The target is a bacterial HTH HARE-type domain-containing protein, possibly just one domain of it.

Target sequence: MLTLHEAIAVVLREGAKTSRELADEINRRNLYRRKDGRPLPANQVSARIRAYGALFERKGKMIFLSQAL

Starting minibinder: QITTILRTTATAAATAIAIAVRILRRLGRRAATILRRILRRILRTIVRTATRAIKRLDPKYAEEYIDEVENMAEDARTELDRRIREAEQQ

Predicted complex (target, then binder):
Amino acid sequence: MLTLHEAIAVVLREGAKTSRELADEINRRNLYRRKDGRPLPANQVSARIRAYGALFERKGKMIFLSQAL
Amino acid sequence: QITTILRTTATAAATAIAIAVRILRRLGRRAATILRRILRRILRTIVRTATRAIKRLDPKYAEEYIDEVENMAEDARTELDRRIREAEQQ
């Protein structure tokens, strides 16, 4: 079972995406399950990216894995 | 700001996991039950503190941010469970 930031990283290794594209892909691939079973909304992806600012980089709408460690 | 609360929550949860993993490595599987209980208590405090701050700072969007904080806590519990299972299988 992946955490949400791990699931986001899995998808971003395959290419940069917007928060909406990340949510859609994570839901489609069932990479992350919310406690309540509801689909992952794009605003939750955005909030997690803000919380884990060391892992992710935003350029406009596009989100990338950070190269910093 | 909301970003600061979210980052503080993430950092606190990561620190709690790091400490729990250190204890698991020293005491082995025997510590698993107590570590789960301690982590749950620490995470409950983190969520309660973040929830209060979110409600003060952004009452209009508070529910969405509180939901994320609660999901961060659940992810941390899942991560500890994964680490304990890995230790039990070695």

Every structure and every effect on binding described here was predicted by computation, not measured.

## Variant 1: position 67

Mutating D to A at position 67, in helix 3 of the starting binder, was predicted to diminish binding greatly. D67 had formed a salt bridge with target R34 while sitting near the like charge of target D36. With alanine, the binder could not be placed reliably, which suggests that the salt bridge was worth more than any relief from repulsion. The starting sequence remained the working design.

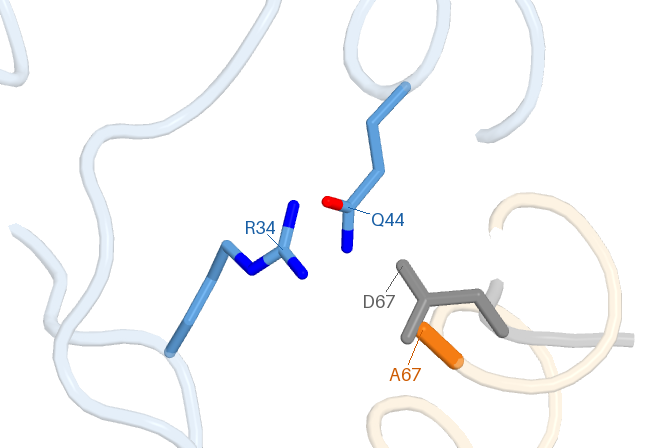
D to A at position 67, with the old side chain in gray, the new one in orange, and target R34 and Q44 in blue. Throughout, dashed lines are the polar contacts of just the one model drawn; a bond that most other predictions lack is treated as absent in the text.

## Variant 2: positions 6 and 7

Helix 1 received L to I at position 6 and R to M at position 7, and predicted binding was reduced. L6 had rested against target A47 and A51, while R7 had hydrogen-bonded to the backbone of target R50 and touched A51. The binder now adopted a different pose, in which neither new residue held a lasting contact. Either the altered branching or the missing hydrogen bond could have been responsible, and neither mutation was kept.

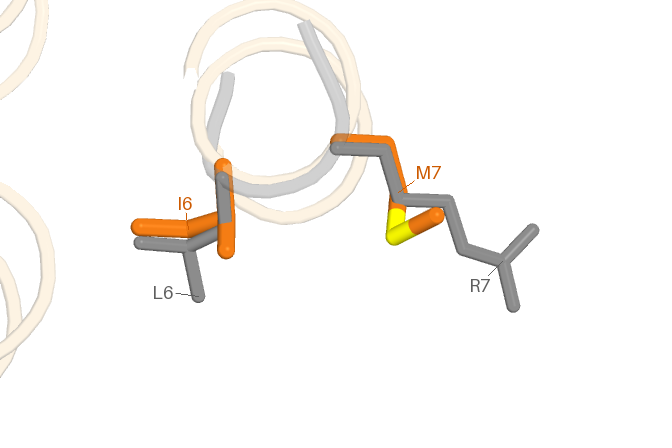
L to I at position 6 and R to M at position 7, with the old binder overlaid on the new pose and no target residue near enough to draw.

## Variant 3: positions 3 and 82

With T to W at position 3 in helix 1 and R to Y at position 82 in helix 3, the modelled interface deteriorated severely. The binder's T3 had packed against and hydrogen-bonded to target R50. Its R82 had bonded to the backbone of target M1 and paired with the charge of target E6. The aromatic replacements gave no dependable pose, perhaps through added bulk or lost polar contacts, and both were discarded.

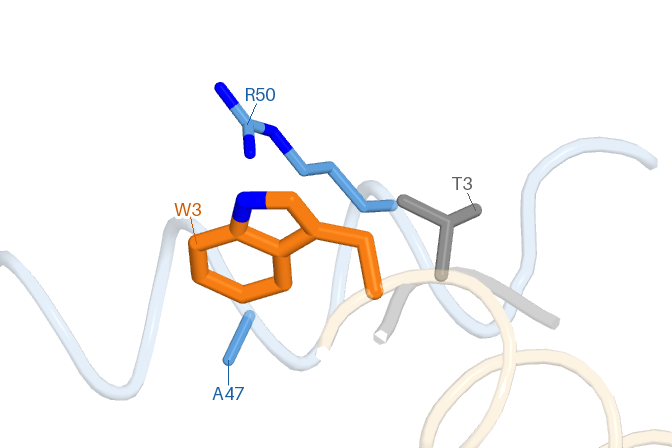
T to W at position 3, beside target A47 and R50.

## Variant 4: positions 75 and 78

Combining D to G at position 75 with T to I at position 78, both in helix 3, greatly reduced predicted binding. D75 had nestled against target T3 and Y32, hydrogen-bonded to Y32 and the L4 backbone, and formed a salt bridge with target R48. T78 had simply leaned on target M1. No convincing complex emerged, and the pair was dropped. Glycine, which removes the carboxylate and tends to loosen helices, seemed the likelier cause, though it was not tested alone.

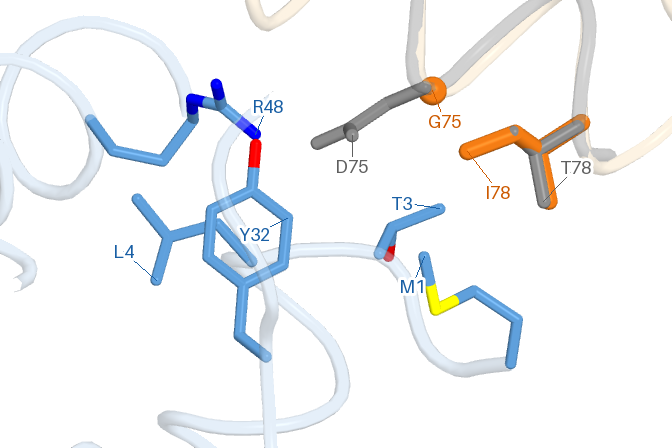
D to G at position 75 and T to I at position 78, overlaid on the earlier pose with target M1, T3, L4, Y32 and R48.

## Variant 5: positions 51 and 64

After T to S at position 51 in helix 2 and E to L at position 64 in helix 3, the modelled interaction got much stronger. Position 51 had no stable target contact before or after. At position 64, a hydrogen bond to target N43 gave way to packing against that residue. Binder Y65 also gained contact with target A47, and binder N71 a hydrogen bond to the backbone of target K35.

Leucine may have let helix 3 settle without the cost of partly burying a charge, although a contribution from serine could not be excluded. This variant became the working design.

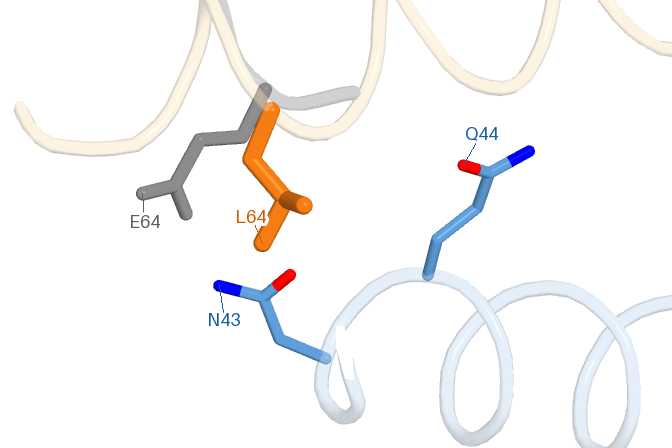
E to L at position 64, near target N43 and Q44.

## Variant 6: position 14

The mutation of A to E at position 14, in helix 1, was predicted to boost binding. Alanine had made no persistent contact, whereas glutamate lay against target Y52 and hydrogen-bonded to it. The longer side chain probably extended the interface, offering methylene groups to the ring and a carboxylate to the hydroxyl. E14 was carried forward.

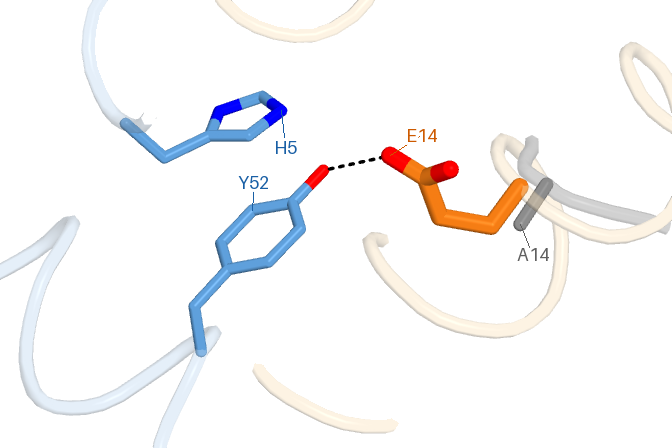
A to E at position 14, with target H5 and Y52.

## Variant 7: positions 68 and 71

Helix 3 took E to F at position 68 and N to W at position 71, and predicted binding was sharply reduced. E68 had hydrogen-bonded to target Q44, packed along A47 and R48, and formed a salt bridge with R48. N71 had bonded to the backbone of target K35. The variant had no trustworthy pose, plausibly because large rings could not replace this polar network. The mutations' separate effects were unresolved, and the working design stood.

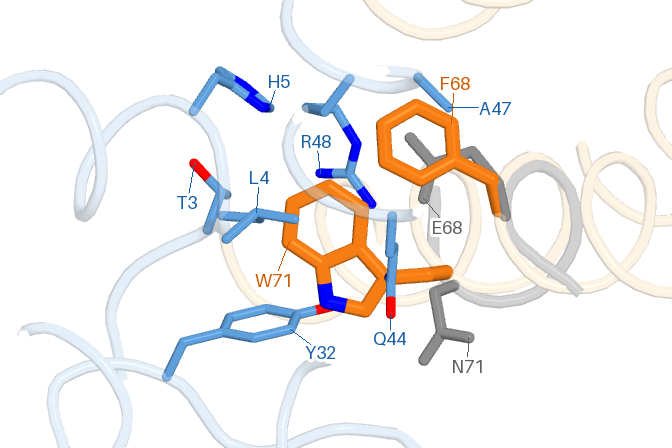
E to F at position 68 and N to W at position 71, superimposed on the earlier pose near target residues including Y32, Q44, A47 and R48.

## Variant 8: positions 6 and 75

Pairing L to I at position 6 with D to E at position 75 made the modelled interaction weaker. I6 still met target A51 but no longer A47. E75 preserved the contacts with target T3, Y32 and R48 but lost the bond to the L4 backbone.

Helix 1 changed more widely: binder T3 lost its hydrogen bond to target R50, A10 its packing with target A51, and E14 its packing with target Y52, which binder R7 now touched. That pattern hinted at a disturbance from position 6 without proving it. Neither mutation was retained.

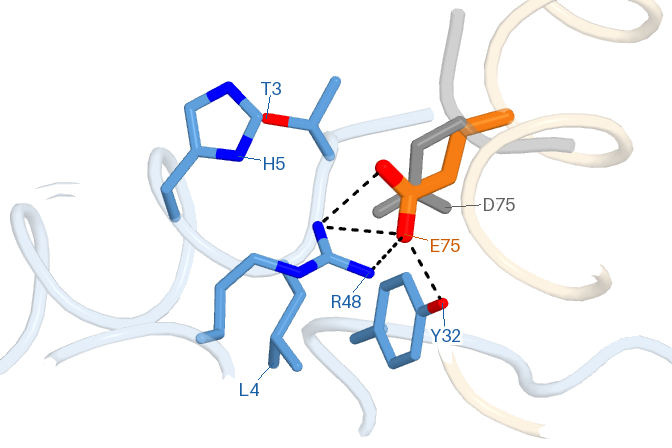
D to E at position 75, among target T3, L4, H5, Y32 and R48.

## Variant 9: positions 7 and 64

With R to T at position 7 and L to F at position 64, predicted binding was essentially unchanged. T7 only grazed target R50 and A51, giving up arginine's hydrogen bond, while F64 spread from target N43 onto Q44 and A47. Binder M72 gained contact with target A51, and binder N71 lost its bond to target K35. Gains and losses may have cancelled, or both mutations may have mattered little. The working design kept R7 and L64.

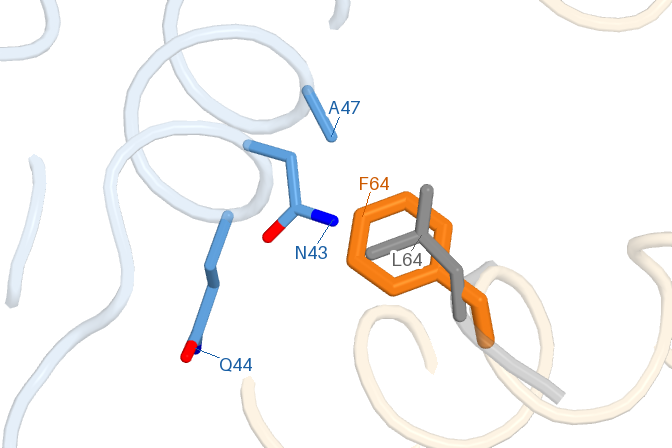
L to F at position 64, alongside target N43, Q44 and A47.

## Variant 10: positions 2 and 6

Together, I to T at position 2 and L to A at position 6, both in helix 1, were predicted to diminish binding substantially. I2 had only brushed target R50, and T2 made no consistent contact. Where leucine had covered target A47 and A51, A6 scarcely reached A51, and binder T3 lost its hydrogen bond to target R50. The smaller side chain at position 6 was the more plausible cause, and both mutations were set aside.

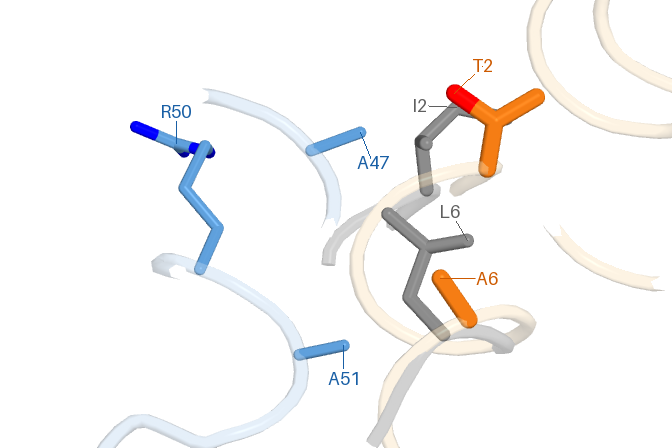
I to T at position 2 and L to A at position 6, with target A47, R50 and A51.

## Variant 11: position 6

When L to M at position 6 was tried alone, the modelled interface deteriorated. Methionine left target A47 and made only glancing contact with A51. Binder T3 and Y65 lost their hydrogen bonds to target R50, and binder E68 no longer packed against target A47. Hydrophobicity alone appeared insufficient, as leucine's shape seemed to fit the target's alanine patch and support neighbouring contacts. L6 stayed.

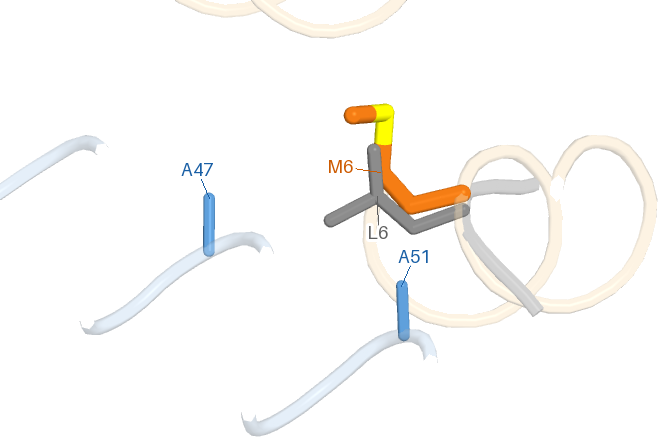
L to M at position 6, next to target A47 and A51.

## Variant 12: position 10

Changing A to F at position 10, in helix 1, left the modelled interaction far weaker. Alanine had sat against target A51 and Y52, and with phenylalanine no reliable pose was found. A space that suited a methyl group probably had no room for a ring, so the working design retained A10.

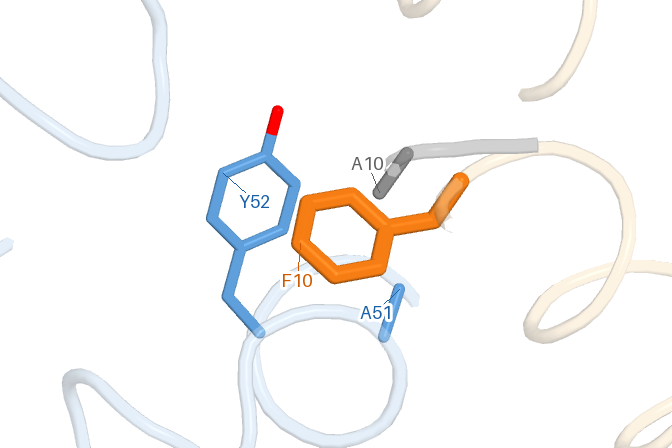
A to F at position 10, with target A51 and Y52.

## Variant 13: positions 7 and 68

This variant carried R to D at position 7 and E to W at position 68, and its predicted binding was greatly reduced. D7 traded arginine's backbone bond and packing for a salt bridge with target R50. W68 lay across target N43, Q44 and A47, without glutamate's hydrogen bond to Q44 or salt bridge to R48. Binder L6 also came away from target A47 and A51, and binder L64 from target N43. The new contacts apparently could not repay these losses, and neither mutation was adopted.

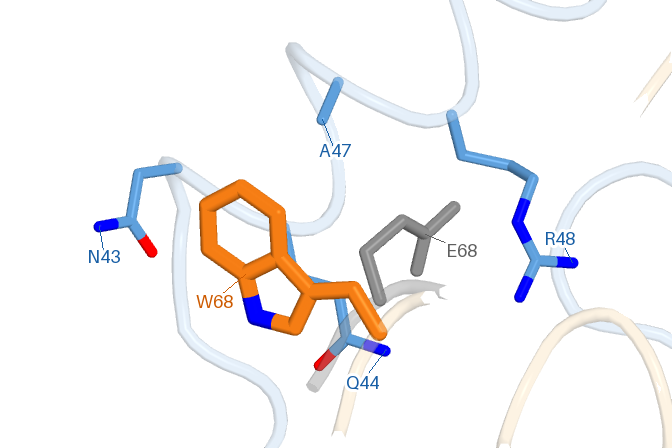
E to W at position 68, near target N43, Q44, A47 and R48.

## Variant 14: positions 75 and 79

In helix 3, D to E at position 75 with E to A at position 79 left predicted binding about the same. This time E75 reproduced all of aspartate's contacts, including the bond to the target L4 backbone. A79 gave up only a marginal contact with target T3.

Binder A10 and T78 lost their packing with target A51 and M1, respectively, and binder R82 its salt bridge with target E6, at no evident net cost. This tolerance of E75 pointed further toward I6 as the problem in variant 8. The working design was left as it was.

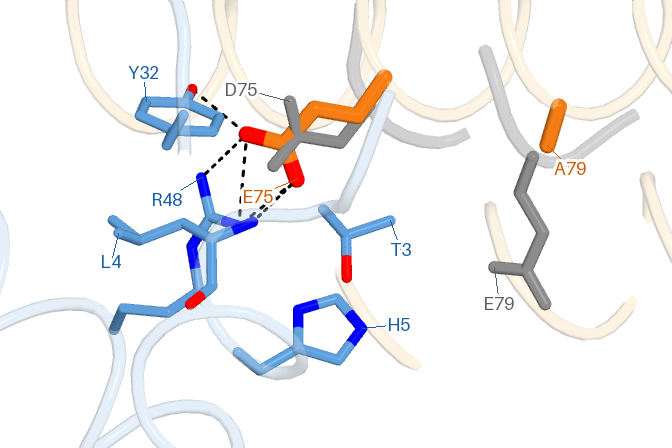
D to E at position 75 and E to A at position 79, with target T3, L4, H5, Y32 and R48.

## Variant 15: positions 74 and 79

Following E to Y at position 74 and E to Q at position 79, both in helix 3, the modelled interface improved. In the working design, the glutamates had hardly reached target K35 and T3. Now Y74 packed against K35 and Q79 against T3, although binder M72 lost contact with target R48. A tyrosine ring can lie along lysine's hydrocarbon stem, and neutral glutamine may approach a surface more easily than glutamate. Either could have helped, and both entered the working design.

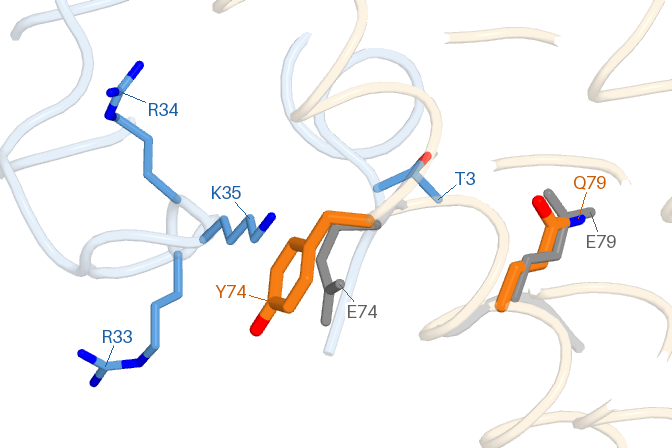
E to Y at position 74 and E to Q at position 79, beside target T3, R33, R34 and K35.

## Variant 16: position 71

Mutating N to E at position 71 was predicted to diminish binding. Glutamate kept the bond to the target K35 backbone, added a hydrogen bond to target Y32, and rested against target R34. Binder M72 gained packing with target R48 and A51, and binder D67 was no longer close to target D36. These seemingly favorable contacts did not explain the outcome. N71 was kept.

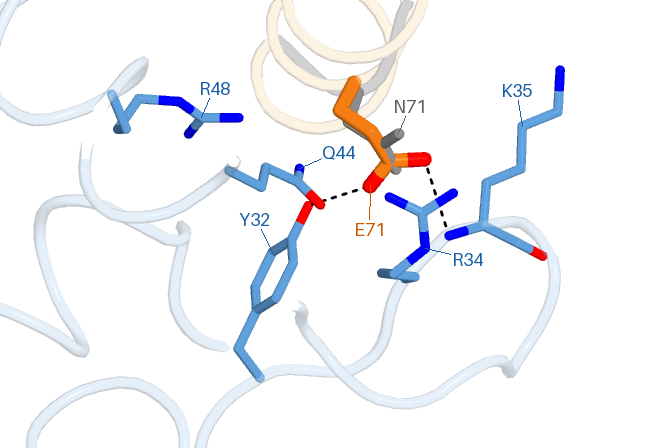
N to E at position 71, among target Y32, R34, K35, Q44 and R48.

## The final design

Variant 15 was the best design overall, with predicted binding greatly improved over the start and a confidently modelled interface. It carried A to E at position 14, T to S at position 51, E to L at position 64, E to Y at position 74 and E to Q at position 79.

Final sequence: QITTILRTTATAAETAIAIAVRILRRLGRRAATILRRILRRILRTIVRTASRAIKRLDPKYAELYIDEVENMAYDARTQLDRRIREAEQQ

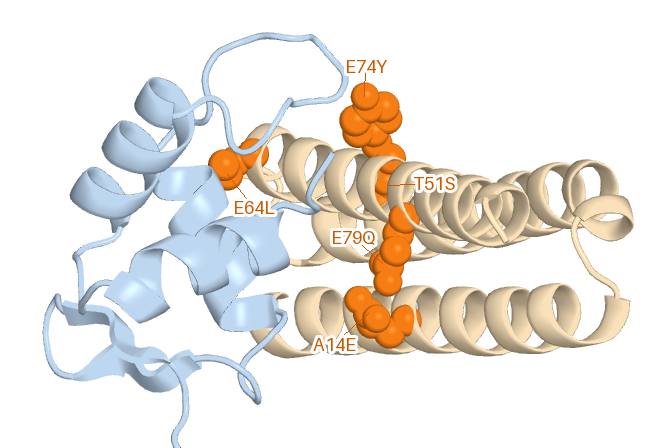
The whole final complex, with the target in pale blue, the binder in pale orange, and side chains that differ from the start as orange spheres.

## What the predictions favored

On helix 1, the predictions favored a close fit to target A47, A51 and Y52, with leucine at position 6 and a small alanine at position 10. Glutamate at position 14 extended that surface, hydrogen-bonding to target H5 and Y52 in the final model. Binder T3 and R7, along with Y65 from helix 3, held target R50 through hydrogen bonds.

On helix 3, they favored carboxylates at positions 67, 68 and 75, facing target R34 and R48, with either aspartate or glutamate apparently acceptable at 75. Around these, uncharged packing residues did well: leucine or possibly phenylalanine at 64, tyrosine at 74 and glutamine at 79, though each was tested only in a pair. Binder R82 supplied a positive charge opposite target E6.

The predictions argued against replacing L6, putting a ring at position 10, removing the charge at 67 or placing glutamate at 71. Paired mutations also warned, less conclusively, against glycine at 75 and aromatic residues at positions 3, 68, 71 and 82.